# Nanobody variants against an oncomodulin-like frog protein

The starting design was a nanobody (VHH) that could not be placed reliably on its target, an oncomodulin-like protein from Neobatrachia. All structures and binding effects described here were inferred by computation, and none was measured.

Target, possibly one domain of the protein: MYKNTYYTENTGSRYKMTSYLSECNIDAALSECKEPGTFKAMKFFRTSEISKLAPAQVKEIFKLLDSNGDESLDKEDVAVFLQKFQSTARSLTDQEICGFFAEGDPNNDGKIGVNEFQDMVLKSAKE

Starting design: EVQLVESGGGLVKPGGSLRLSCAASGFLDDILLMAWFRQAPGKEREFVSAIMVGGGTFYVDSVKGRFTISRDNAKNSLYLQMNSLRAEDTAVYYCAALRYGRDYSNEPLYWGQGTLVTVSS

Co-folded model of the target and the binder:
């Protein structure tokens, strides 16, 4: 039974994330949004230090978030966003998903492409 | 400023339908999305549905398939069609609007006064 495109173990996505981000920063970012309703994409990017990654590395993070490999993030991909960093993490609430798309999908086509994702990360770095 | 005025609430039996309206006025140029929230007695306000300026829609799981959000840009109005109503849908329903901002933890959100929906036998 698949949970992700890259399924090998429940920790597989987290392991790949640690190629780019420290476990300490990942854990800090997860802790800040542990309670439902407390996730903000810009704050998560800053605490995890995704905001400091080079564009090529941000593209690799995007690929790990893109469950079906169609080069876009849909509502299902965003719903399980935190689980890509820790498999036991909660799903995002519908309000949190809406906020993610409000930030990342300005043309409102229901998908966030790699360019929109890179723009989100760049915006988080300016704060 | 943005002003939001809700209407259409009332008393309805389980299985019934209501259509809520929200009239928006003021400076609407920067509105990113409009939304419906609700607050049942003794509970915190919860997200129900949102519609983005481009038409994308969001629903909390408990209302999917029963509620439909829509927007009439010519009338600057937001609607919530509520079908197959249940007792647990009883709440004050609020219209909300989000303007473009920078720090999402402190982003201003405009609210209407609320309209009461009671679902009861």

Residues are numbered sequentially along each chain, not by an antibody scheme. Every edit was made in the binder, and each variant was compared with the baseline, the best design up to that point.

## F58W/G101Y/R102G

F58W/G101Y/R102G was disfavored by the calculation. It enlarged an aromatic ring in CDR2, added another in CDR3 and removed a positive charge. The binder's placement remained uncertain, so no contact or single edit could be blamed.

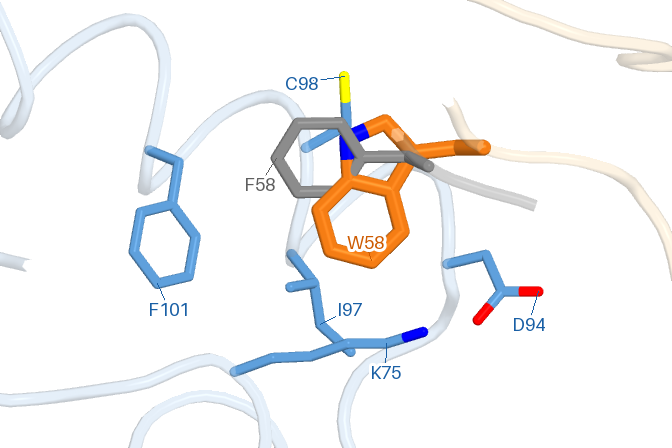
F58W with target K75, D94, I97, C98 and F101, showing the old side chain in gray, the new in orange and target residues in blue. Each close-up shows one of several predicted models, with close polar atoms joined by dashes; the text follows the consensus of the predictions, so the two can differ.

## F58E

F58E was expected to be a weaker binder than the start. A carboxylate replaced a hydrophobic ring in CDR2, but without a dependable pose the reason stayed open.

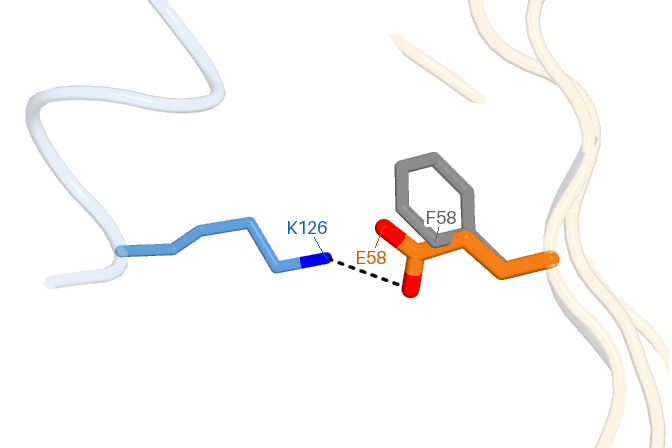
F58E near target K126, with the old binder laid onto the new pose.

## Y59W

The calculation also disfavored Y59W. This CDR2 edit exchanged a phenol for a larger indole, and again there was no settled interface to interpret.

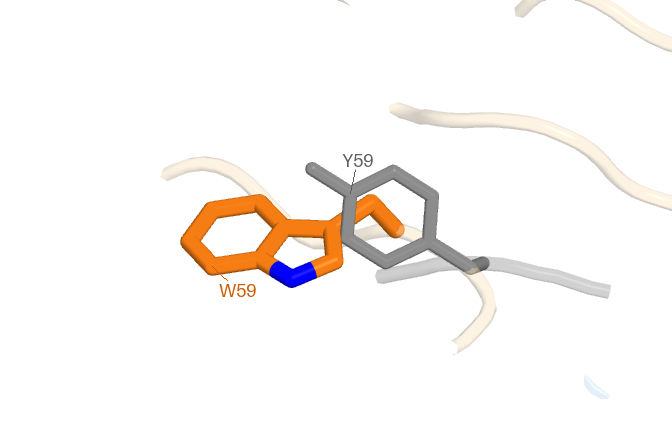
Y59W, with no target residue close enough to draw.

## L33F

L33F was strongly favored and became the baseline. The binder now took a defined position, with F33 in CDR1 grazing target C98 and A102 on a helix. The larger ring may have helped seat the loops, though such light contact hardly explained so large a gain.

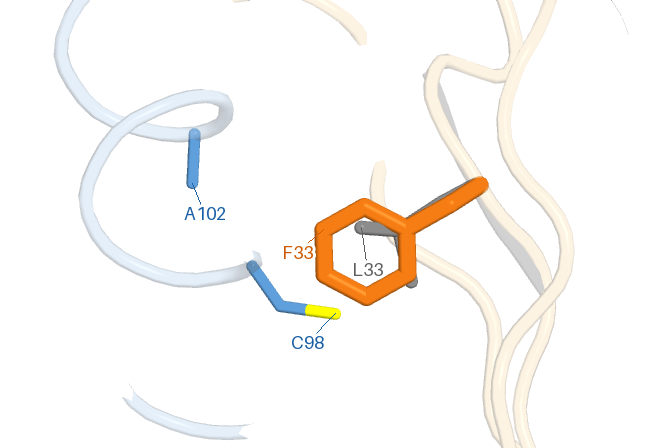
L33F beside target C98 and A102, with the old binder laid onto the new pose.

## G56L

G56L was neither favored nor disfavored, and the baseline stood. The CDR2 glycine had made no lasting contact, whereas leucine lay against target K75 and F101. The binder shifted, however, parting its L98 from target A102 and its Y100 from target D105. Gain and loss plausibly cancelled.

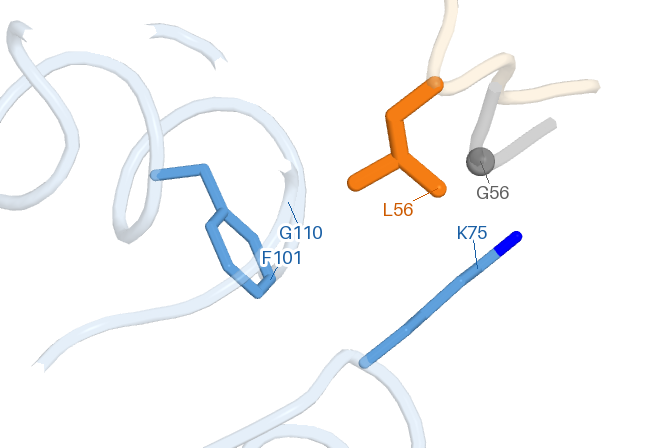
G56L with target K75, F101 and G110.

## V53T

V53T was expected to be a much weaker binder. In CDR2, valine had rested against target loop residue N108, and with threonine the pose became unreliable. The two side chains are similar in shape, so the cost may have come from placing a hydroxyl where a methyl had been.

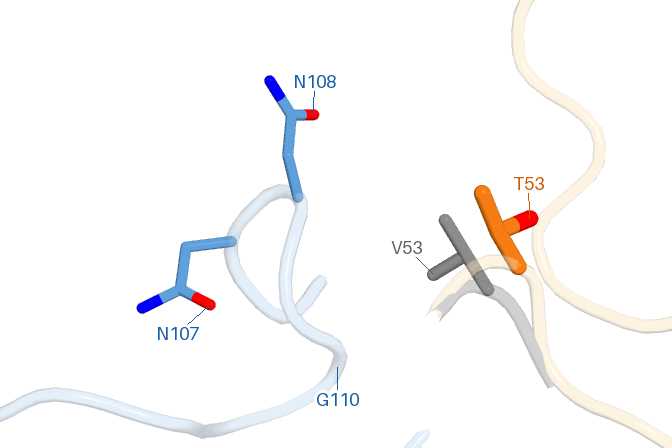
V53T laid onto the earlier pose, near target N107, N108 and G110.

## Y100R

The calculation strongly disfavored Y100R. The CDR3 tyrosine had lain against target D105 and P106 and hydrogen-bonded to the P106 backbone, while arginine only brushed target E103 and K123. As the binder moved, its M52 left target G110, its L98 left target A102, and its T57 lost a backbone hydrogen bond to target K75. A positive charge apparently could not replace the ring's fit, even on this acidic surface.

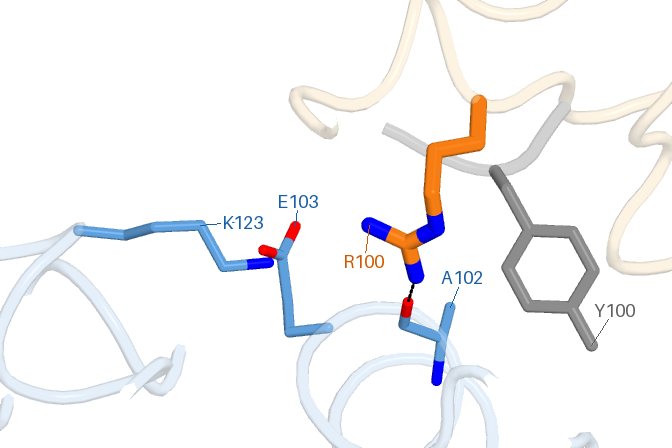
Y100R with target A102, E103 and K123, the old binder laid onto the new pose.

## Y104N

Y104N was heavily disfavored. This CDR3 tyrosine had only skimmed target D105 and K123, yet with the small, polar asparagine the binder lost its defined placement. The ring may have supported the loop's shape.

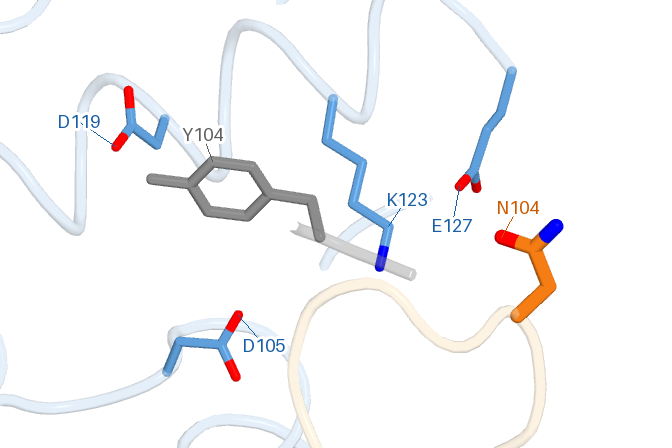
Y104N laid onto the earlier pose, with target D105, D119, K123 and E127.

## P108A

A much weaker binder was also expected from P108A. The CDR3 proline had no persistent target contact, but alanine left the pose uncertain. The contacts did not explain this result.

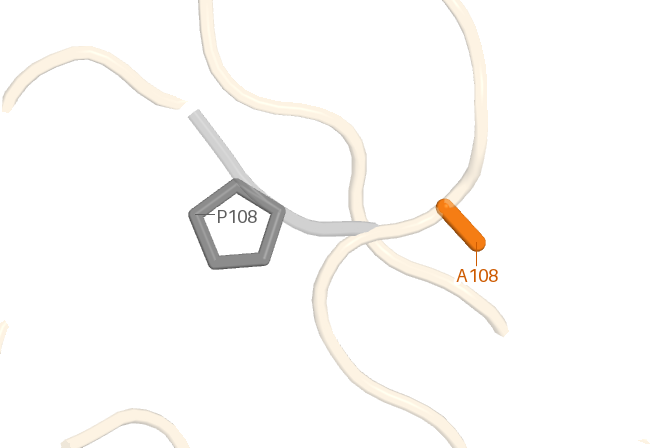
P108A laid onto the earlier pose, with no target residue near enough to draw.

## F33L/G56L/Y104F

F33L/G56L/Y104F was favored by the calculation, and all three edits were carried forward. The restored L33 grazed target C98 and A102 as phenylalanine had. L56 gained a hydrophobic contact with target F101, while F104 gave up the tyrosine's faint contacts with target D105 and K123.

The pose shifted, separating binder M52, L98 and Y100 from target G110, A102 and D105, respectively. Covering F101 may have helped, but G56L alone had been neutral, so the gain belonged to the combination.

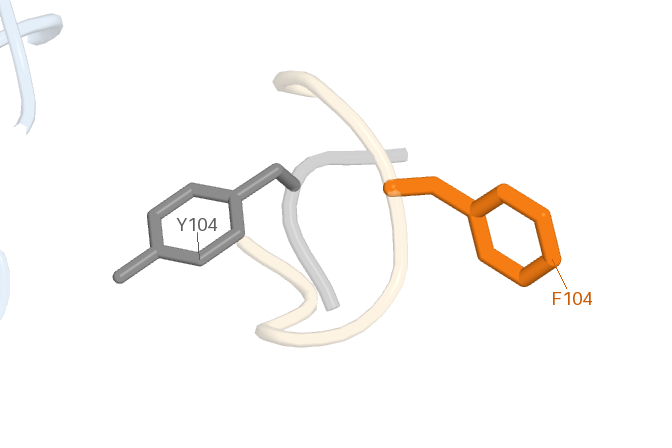
Y104F, with the old binder laid onto the new pose and no target residue near enough to draw.

## M52F/L56G/S105N

Against the new baseline, M52F/L56G/S105N was strongly disfavored. Binder M52 and L56 had both pressed against target F101. Now F52 spread across target C98, F101 and A102, and G56 merely brushed target N108. In CDR3, N105 lightly met target F39, Q95, E96 and G99, where serine had had no steady partner.

The binder moved, bringing its L32, F37 and F47 against target P106, Q95 and D94, respectively. In exchange, its V53 left target N108, and target D94 lost both the packing of binder F58 and the backbone hydrogen bond from binder Y59. These CDR2 losses may have outweighed the gains, though no edit was isolated.

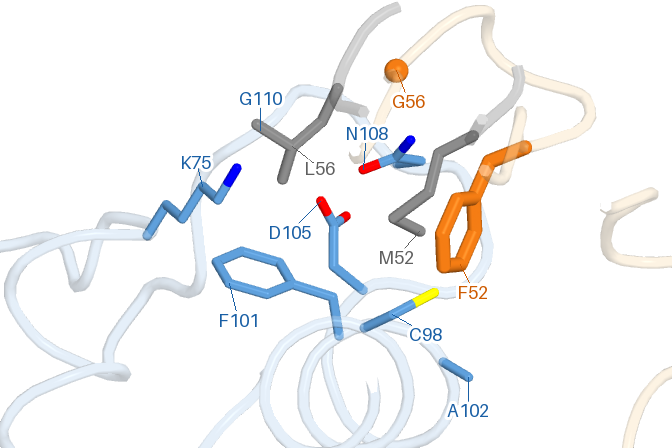
M52F/L56G with target K75, C98, F101, A102, D105, N108 and G110.

## A50V

A50V was expected to bind much more weakly. In CDR2, valine pressed against target C98, which alanine had only just reached, and binder F58 lost contact with target F101. The branched side chain may have crowded a closely fitted patch.

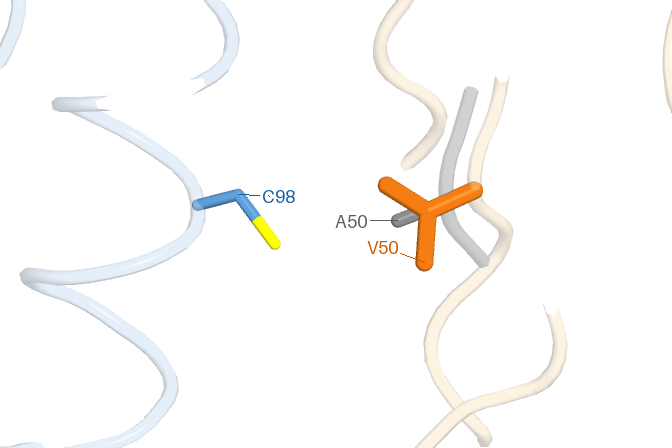
A50V beside target C98.

## L56R

The calculation strongly disfavored L56R. Arginine lay against target G110 and hydrogen-bonded to its backbone, but gave up leucine's contact with target F101. The polar bond seemed a poor trade for covering a hydrophobic ring.

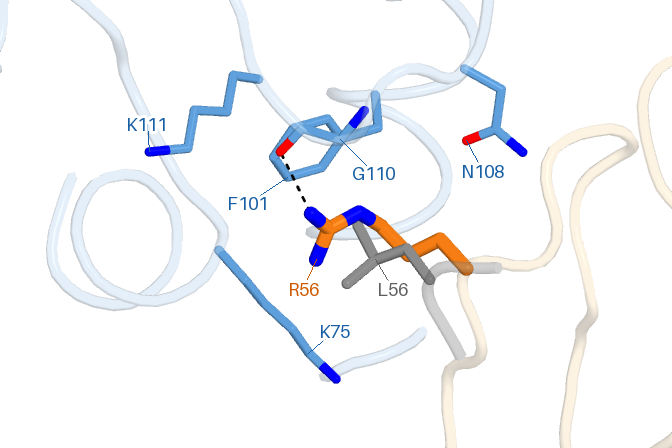
L56R with target K75, F101, N108, G110 and K111.

## P108G

P108G was expected to be a stronger binder and became the baseline. Neither proline nor glycine held a steady target contact, and binder F58 lost its packing against target F101, so the position's own contacts offered no explanation. Since alanine had fared badly in an earlier baseline, removing proline was probably not enough. Glycine may have allowed a CDR3 backbone shape that the other two resist.

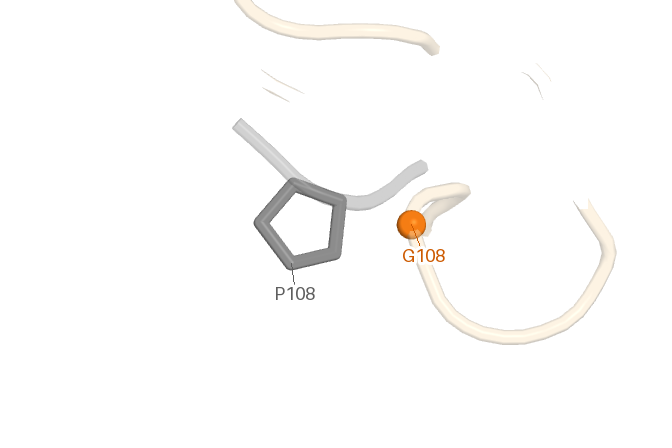
P108G, with no target residue close enough to draw.

## V53S

V53S left predicted binding about unchanged and was not kept. Serine replaced valine's packing against target N108 with a hydrogen bond to it, perhaps an even exchange. Polarity alone therefore could not explain V53T, whose result may have reflected threonine's geometry or the different baseline.

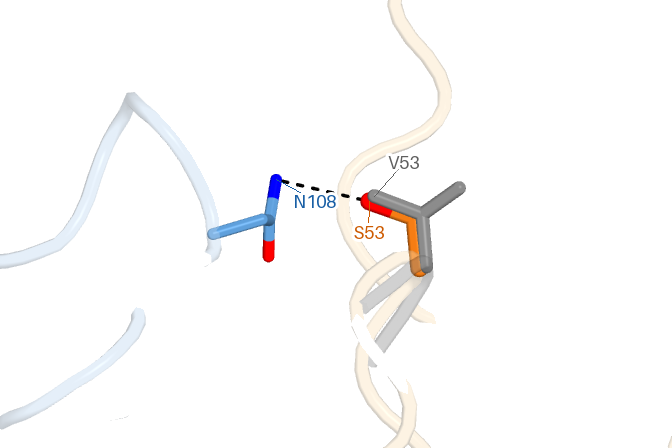
V53S beside target N108.

## L56I/T57L/F104I

L56I/T57L/F104I was heavily disfavored. Binder I56 sat against target G110 instead of F101, while L57 kept the backbone hydrogen bond to target K75. In this baseline binder F104 lay against target C98 and G99, and isoleucine only skimmed those residues and target K40. Poorer packing at 56 or 104 was a plausible cause, but the three edits were not separated.

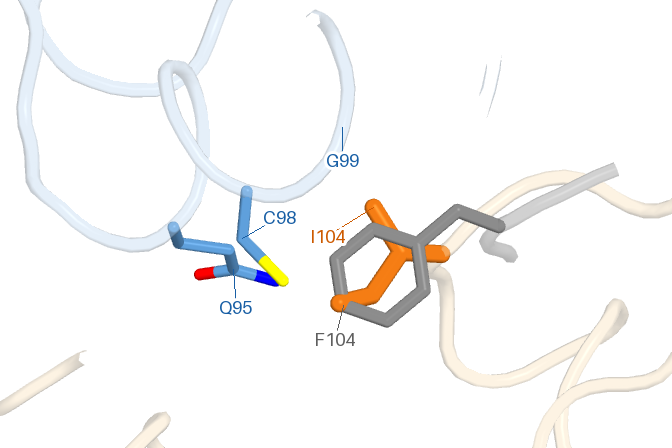
F104I with target Q95, C98 and G99.

## The final design: G56L/Y104F/P108G

The best design overall differed from the start by G56L/Y104F/P108G. It had a confidently modelled interface and was expected to be a much stronger binder than the start.

Final design: EVQLVESGGGLVKPGGSLRLSCAASGFLDDILLMAWFRQAPGKEREFVSAIMVGGLTFYVDSVKGRFTISRDNAKNSLYLQMNSLRAEDTAVYYCAALRYGRDFSNEGLYWGQGTLVTVSS

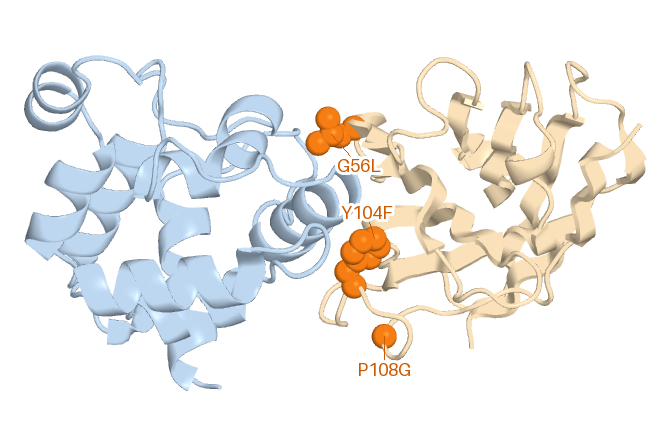
The whole final complex, with the target in pale blue, the binder in pale orange and side chains that differ from the start as orange spheres.

## What this target wants from a binder

The predictions favored hydrophobic cover along the target's D94–E103 helix. Binder M52 and L56 met target F101, binder F58 lay across target K75, D94, I97 and C98, and binder F104 covered target C98 and G99. Binder L32 and F47 added packing against target A102 and Q95, respectively. On the adjoining target loop, P106 received binder Y100, and N108 accepted either valine or serine at binder position 53.

Polar contacts framed this patch. Binder T57 and Y59 made backbone hydrogen bonds to target K75 and D94, respectively, and framework K64 formed a salt bridge with target D94. Binder D103 sat near the like charge of target E103, a possible liability that went untested.

The calculation preferred aromatic rings at binder positions 58, 100 and 104, leucine at 56 in combination with the other retained edits, a small alanine at 50 and glycine at 108. It disfavored arginine at 56 or 100, valine at 50, threonine at 53, asparagine at 104 and alanine at 108, each in the baseline where it was tried.